The target is a bacterial protein containing an Activator of Hsp90 ATPase homologue 1/2-like C-terminal domain. Its binding site spans strands, helices and loops, mixing aromatic and other hydrophobic side chains with charged groups and accessible backbone.

Target sequence: MTRGFEAINSVNIDAPRADVWDALTNPAKVKEYLHGTEMSTDWKVGSPIYWRGEWKGKSYEDKGKILEVEPQRLISYTHWSPLGGSEDKPENYHTVTYELDGDDGKTTLTLTQDNNPTKEDAEKMAKDNWGPVLKGLKETAEKQT

The starting design was a 63-residue minibinder: MLFYLSFNELTEEEKKELFDDYIEAVKKKKDTSWLSYMAKKQMGEWVKKHPEEKKEADEVLNQ

Predicted starting complex, target first:
């Protein structure tokens, strides 16, 4: 069930789904396009996922739970940040879903992220935050091909 | 990456530090996607109430 407004964005990547999947799931690749962020998870449904980083010598850790994993087709997880001003409660998490579609050598990657307070917030999140993330992911995946 | 950061939840010292980092990135034409849209929006409202920071932001953004 969708909560709040959804941020939606997509990108066409000149790489096979296997390489895009690696860019999504490989912590070394994630670190490249998420500005040094250290992702940690075993990608098993129900397991935790963490994102760790540092600002001005202060460590932070976002967290969530893996909801769905269909190899080379779909990843879904939840995401909450202690820096976001909300309590660690289920209603304050975002559900993030990546969907992969395409033939060998070309992949369309579609991102959705829910629980945005307004339609404008969702649109800005999709454009100003997810857009650069998808661009970086595209570049990372394409250089492996 | 401060993807979901709420600027309003920072101390005044932290707000100033983050503002300084953001303005420096803008001055140097560096990527600012490490800072969330929500934080940028909240920072903009904070800037309106801080004359020295507003002057600095206006100078940088009006270049």
């Amino acid at each position: 069930m969708t909560r709040g407004f959804e941020a939606i964005n997509s990108v066409n990547i000149d790489a096979p789904r296997a390489d895009v999947w690696d860019a999504l799931t490989n912590p070394a690749k994630v670190k490249e396009y998420l500005h040094g962020t250290e992702m940690s998870t075993d990608w098993k449904v129900g397991s935790p996922i963490y994102w760790r980083g540092e600002w001005k010598g202060k460590s932070y850790e976002d967290k969530g739970k893996i909801l769905e994993v269909e190899p080379q087709r779909l990843i879904s997880y939840t995401h909450w940040s202690p820096l976001g001003g909300s309590e660690d409660k289920p209603e304050n998490y975002h559900t993030v879903t990546y969907e992969l579609d395409g033939d060998d050598g070309k992949t369309t990657l579609t991102l959705t992220q829910d629980n945005n307070p307004t339609k404008e917030d969702a649109e800005k999140m999709a454009k100003d935050n997810w857009g650069p993330v998808l661009k970086g992911l595209k570049e990372t995946a394409e250089k492996q091909t | 990456m401060l993807f979901y950061l709420s600027f309003n939840e920072l101390t005044e010292e932290e707000k100033k530090e983050l503002f300084d980092d953001y303005i420096e990135a803008v001055k140097k034409k560096k990527d600012t996607s490490w800072l969330s849209y929500m934080a940028k929006k909240q920072m903009g409202e904070w800037v309106k109430k801080h004359p020295e920071e507003k002057k600095e932001a206006d100078e940088v953004l009006n270049q």

All structures and binding effects described here were predicted by computation, and none was measured.

At the start, the binder's opening loop lay against target residues including Leu34, Tyr60, His79 and Trp130. Its first helix ran past the target's Trp55, while the next loop and helix reached His35, Asn129 and Asp121. Each round made swaps in the best design so far, called the parent sequence.

## Round 1: Position 20

Swapping the binder's Asp20 to Lys left the ranking about level. Neither side chain at this first-helix position kept contact with the target, which may explain why reversing the charge mattered little. The parent sequence stayed.

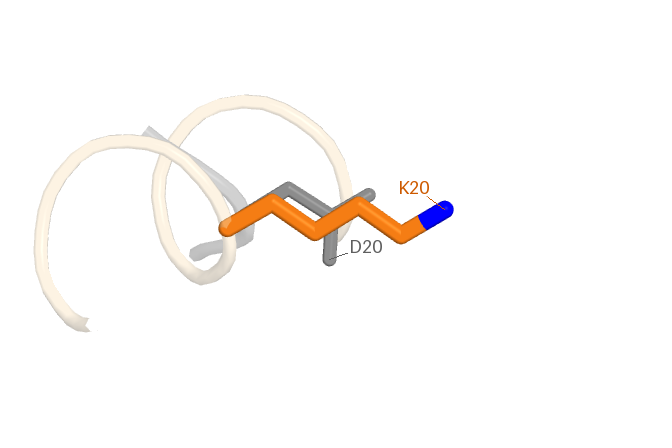
Asp20 to Lys, with the old side chain gray and the new one orange; target residues, blue in other close-ups, are too distant to appear. Dashes in these pictures mark polar contacts in a single prediction; the discussion ignores those that don't recur across predictions.

## Round 2: Positions 14, 17 and 36

Together, Glu14 to Asp, Glu17 to Ser and Ser36 to Asn ranked lower and were dropped. Both glutamates had rested against the target's Trp55, with Glu14 also forming a salt bridge to Lys58, while Ser36 had grazed Asn129. Shorter helix side chains might miss their partners, but the variant could not be placed reliably, and no single swap could be blamed.

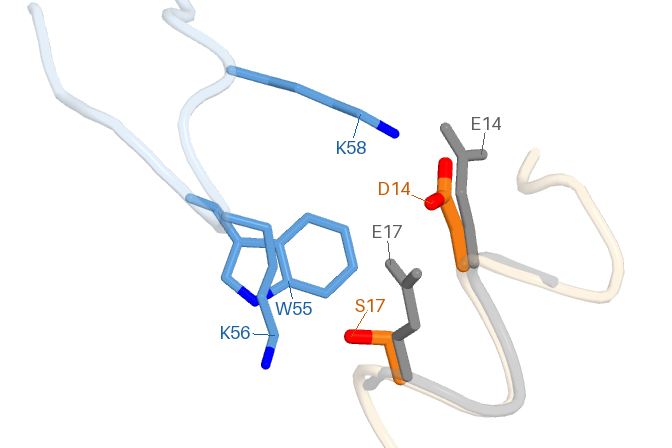
Glu14 to Asp and Glu17 to Ser, overlaid on the parent's pose beside target Trp55, Lys56 and Lys58.

## Round 3: Positions 6, 20 and 43

Ser6 to Asp, Asp20 to Lys and Met43 to Ile were jointly expected to help, and all entered the parent sequence. Asp6 preserved serine's backbone hydrogen bond to the target's Leu83 and its contact with Gly84. Positions 20 and 43 had no lasting target contact before or after. Meanwhile, the binder's Met1 traded backbone hydrogen bonds with Thr37 and Tyr60 for one with Asp62. Lys20 alone had been neutral, but the source of the gain remained unresolved.

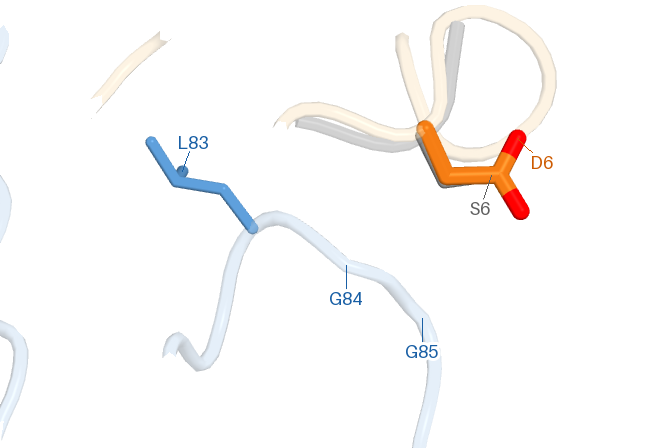
Ser6 to Asp beside target Leu83, Gly84 and Gly85.

## Round 4: Position 21

With Asp21 to Asn, the modelled interaction got weaker, and the swap was discarded. Aspartate had hydrogen-bonded to the target's Trp55 and formed a salt bridge with Lys56. Asparagine, similar in size but neutral, only brushed Trp55, suggesting that the negative charge mattered.

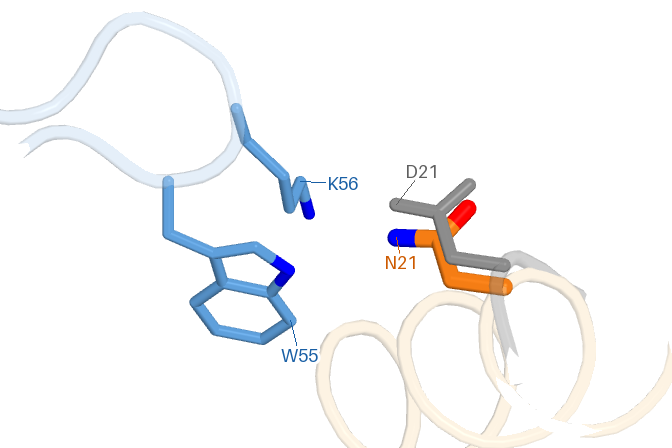
Asp21 to Asn near target Trp55 and Lys56.

## Round 5: Position 9

Glu9 to Gln made little difference to the ranking and was not kept. Both versions of this loop residue leaned on the target's Gly85, so the charge appeared dispensable.

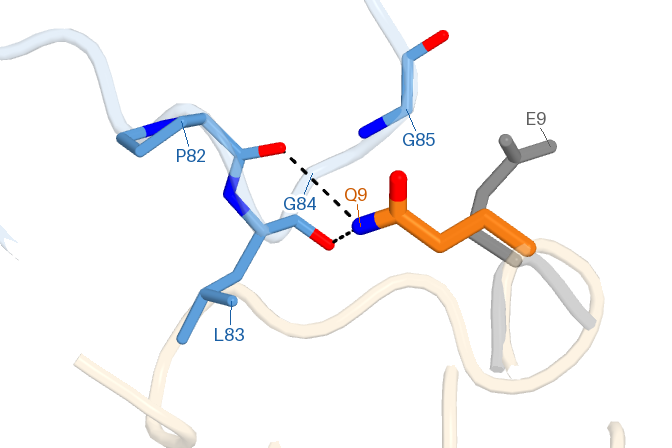
Glu9 to Gln alongside target Pro82 through Gly85.

## Round 6: Position 3

Changing Phe3 to Leu was expected to give a weaker binder. From the opening loop, phenylalanine had nestled against the target's Met125, Asn129, Trp130 and Val133. Leucine added a backbone hydrogen bond to Asn129 but lost Met125 and Val133, probably filling this largely hydrophobic patch less fully. Phe3 stayed.

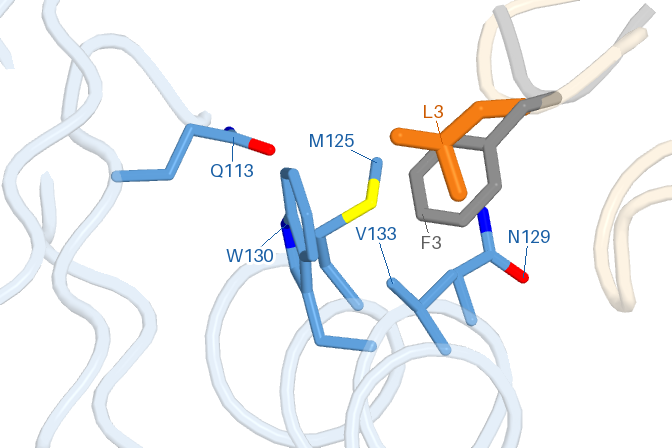
Phe3 to Leu among target Met125, Asn129, Trp130 and Val133.

## Round 7: Position 38

Met38 to Lys ranked higher and joined the parent sequence. In the second helix, methionine had found no steady partner on the target, whereas lysine hydrogen-bonded to the backbone of Gly84. Its long, amine-tipped chain suits a backbone carbonyl, and that bond may have outweighed the loosening of binder Phe3 from Val133 and binder Leu5 from Leu83.

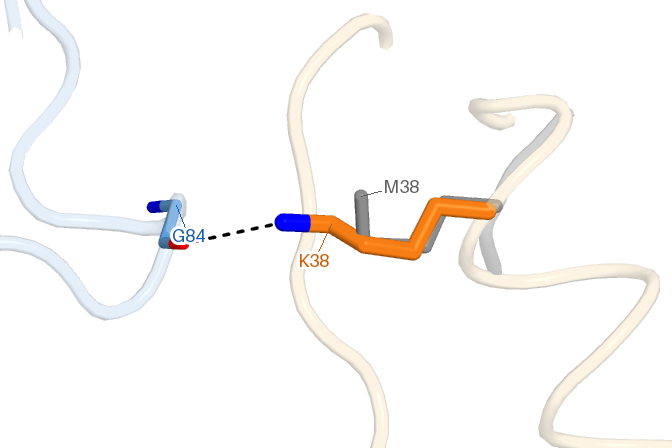
Met38 to Lys with target Gly84.

## Round 8: Positions 4, 21 and 31

The combination of Tyr4 to Val, Asp21 to Ser and Asp31 to Lys was far less likely to bind, by the model, and was set aside. Tyr4 had fitted among the target's His79, Ser81, His94 and Met125 while hydrogen-bonding to Gln113. Asp21 had held Trp55 and Lys56, and Asp31 had skimmed His35 and Pro132. Losing the tyrosine ring and the salt bridge plausibly hurt, but no dependable bound arrangement emerged, and the three effects could not be separated.

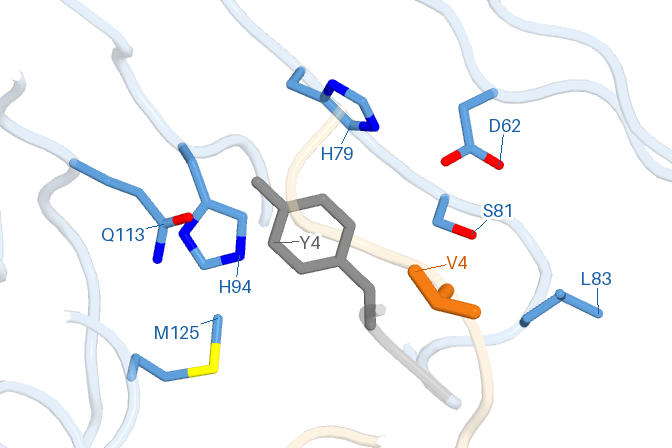
Tyr4 to Val, overlaid on the parent's pose among target His79, Ser81, His94, Gln113 and Met125.

## Round 9: Position 21

Asp21 to Trp ranked far lower, so aspartate remained. The new ring lay against the target's Trp55, but the hydrogen bond to that residue and the salt bridge to Lys56 disappeared. As with asparagine, the result pointed to a need for the carboxylate.

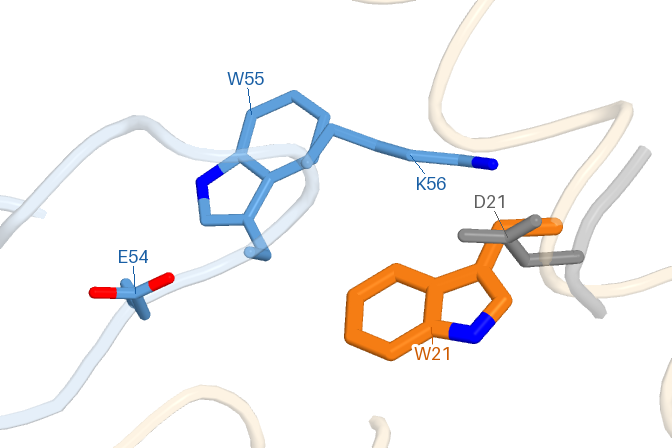
Asp21 to Trp beside target Glu54, Trp55 and Lys56.

## Round 10: Position 3

After Phe3 to Val, the modelled interaction got much weaker, and the swap was dropped. Valine made a backbone hydrogen bond to the target's Asn129 but gave up the ring's close fit against Met125, Asn129 and Trp130. The binder's neighboring Tyr4 also lost its His94 contact and its hydrogen bond to Gln113. Shrinking one side chain apparently unsettled the next.

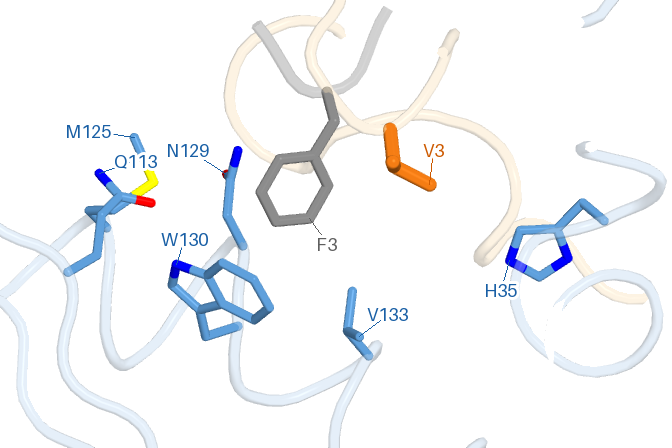
Phe3 to Val facing target Gln113, Met125, Asn129 and Trp130.

## Round 11: Position 36

Ser36 to Tyr was expected to hurt greatly and was not adopted. Either loop residue made only glancing contact with the target's Asn129. Elsewhere, the binder's Tyr4 gained a hydrogen bond to His79 but sat less snugly against Gln113, and its Glu9 left Gly85. These mixed shifts did not clearly explain so large a drop.

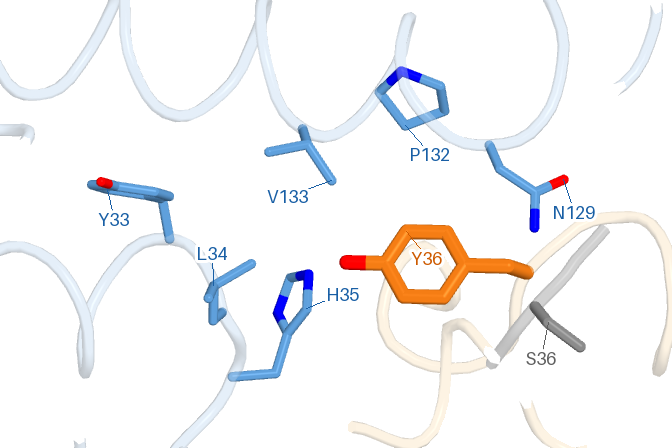
Ser36 to Tyr, with the old binder overlaid on the new pose near target His35, Asn129 and Pro132.

## Round 12: Position 5

Leu5 to Met ranked lower, leaving the parent sequence unchanged. Methionine settled against the target's Leu83, which leucine had only grazed, although the binder's Met1 lost contact with Thr37. Closer local contact did not bring a better prediction, and the reason was unclear.

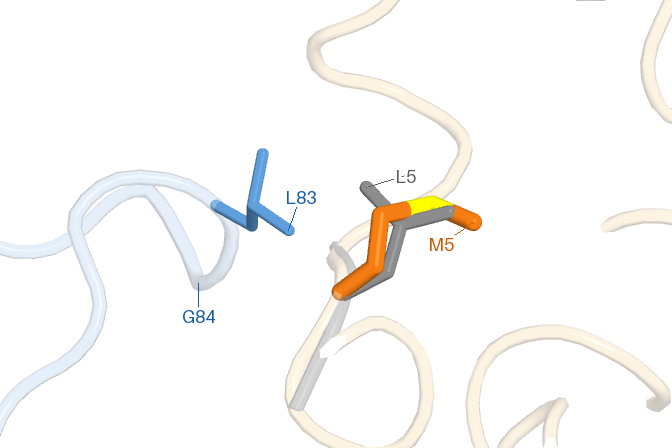
Leu5 to Met next to target Leu83 and Gly84.

## Round 13: Position 3

Phe3 to Trp was expected to make a much weaker binder and was discarded. Tryptophan kept the contacts with the target's Met125, Asn129 and Trp130 and added Val133. However, the binder's Tyr37 lost its backbone hydrogen bond to Asn129, and its Met1 and Glu9 slipped from Thr37 and Gly85, respectively. With smaller and larger replacements both faring poorly, the patch seemed sized for phenylalanine.

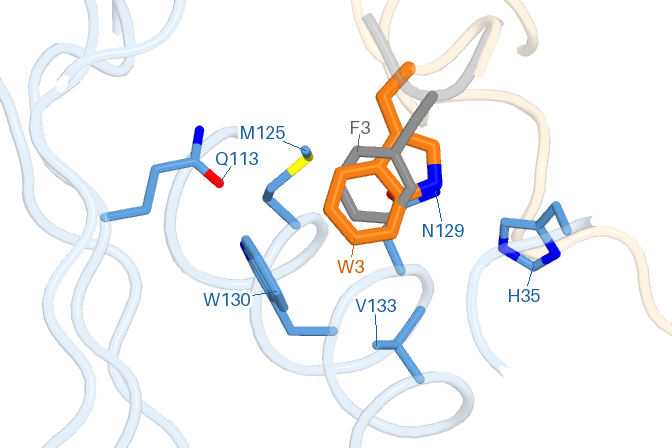
Phe3 to Trp amid target Met125, Asn129, Trp130 and Val133.

## Round 14: Position 1

Met1 to Phe made the design far less likely to bind, by the model, so methionine stayed. The ring retained the target's Leu34 and Trp51 and reached His79, but lost close packing with Thr37, Tyr60 and Asp62, though the backbone bond to Asp62 survived. The binder's Tyr37 again lost its bond to Asn129. A flexible chain may follow this surface better than a rigid ring.

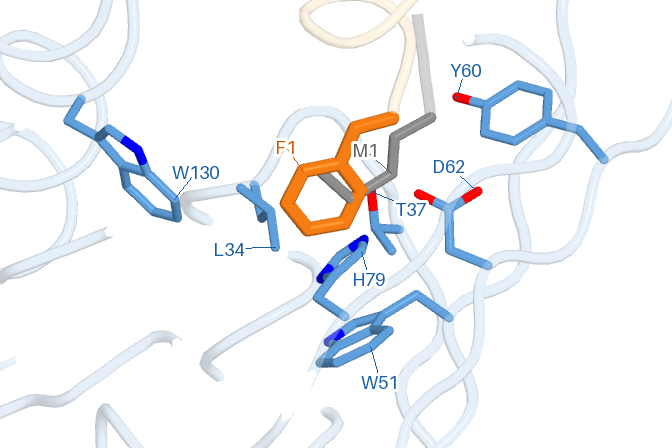
Met1 to Phe among target Leu34, Thr37, Trp51, Tyr60, Asp62 and His79.

## Round 15: Position 5

Leu5 to His ranked far lower and was left behind. Leucine had only lightly touched the target's Leu83, and the variant's placement was too uncertain to interpret. Taken with methionine, this hinted that leucine might help shape the binder's loop, something its target contacts could not establish.

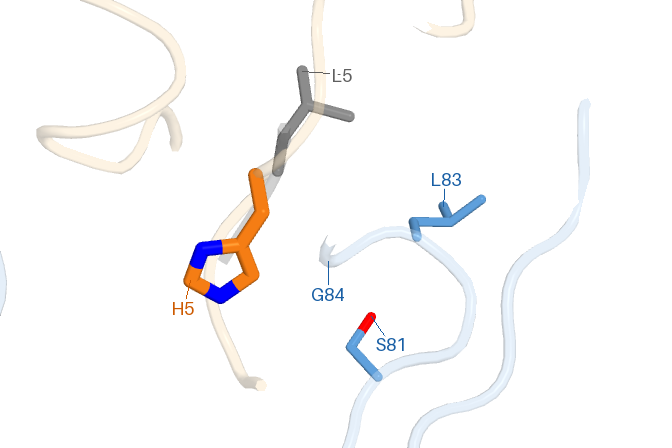
Leu5 to His near target Ser81, Leu83 and Gly84.

## Round 16: Position 9

With Glu9 to Ala, the modelled interaction got stronger, and the swap was kept. Alanine gave up the contact with the target's Gly85, while the binder's Met1 gained a backbone hydrogen bond to Ser81. Since glutamine had changed little, the benefit may have come from a shorter side chain letting the loop settle.

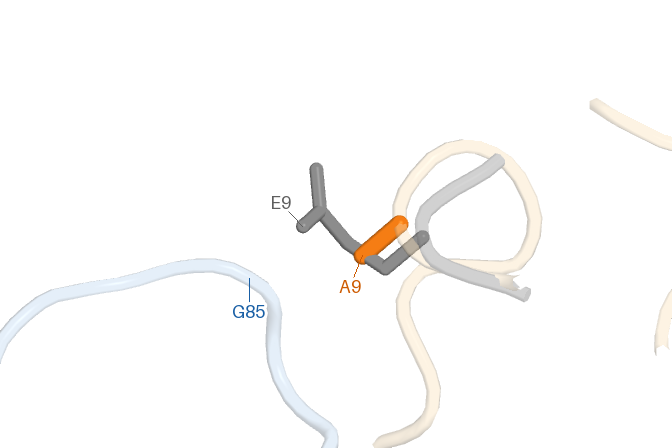
Glu9 to Ala beside target Gly85.

## The resulting design

The best design came from round 16 and ranked far higher than the start. It carried Ser6 to Asp, Glu9 to Ala, Asp20 to Lys, Met38 to Lys and Met43 to Ile, and its interface was predicted with confidence.

Final sequence: MLFYLDFNALTEEEKKELFKDYIEAVKKKKDTSWLSYKAKKQIGEWVKKHPEEKKEADEVLNQ

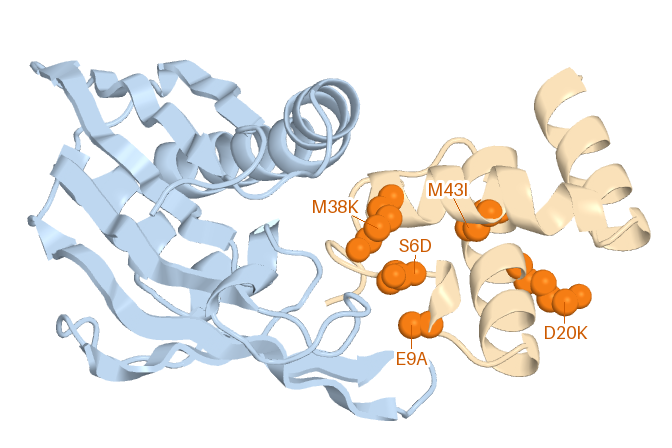
The final complex, with the target pale blue, the binder pale orange and side chains that differ from the start as orange spheres.

## What this target wants

The predictions favored a closely fitted opening loop on the binder: flexible methionine at position 1, phenylalanine at 3 against the target's Met125 and Trp130, and leucine at 5. The binder's Tyr4 supplied a ring and a hydrogen bond to Gln113, though it was never changed alone.

Along the binder's helices, they favored negatively charged Asp21 facing the target's Trp55 and Lys56, and Lys38 donating a hydrogen bond to the Gly84 backbone. Salt bridges from binder Glu14 to Lys58 and binder Lys41 to Asp121 persisted, their individual value untested. Small alanine suited loop position 9.

The swaps to avoid, by the model, were those that resized Phe3, removed the charge of Asp21, replaced Leu5, or put an aromatic ring at binder position 1 or 36.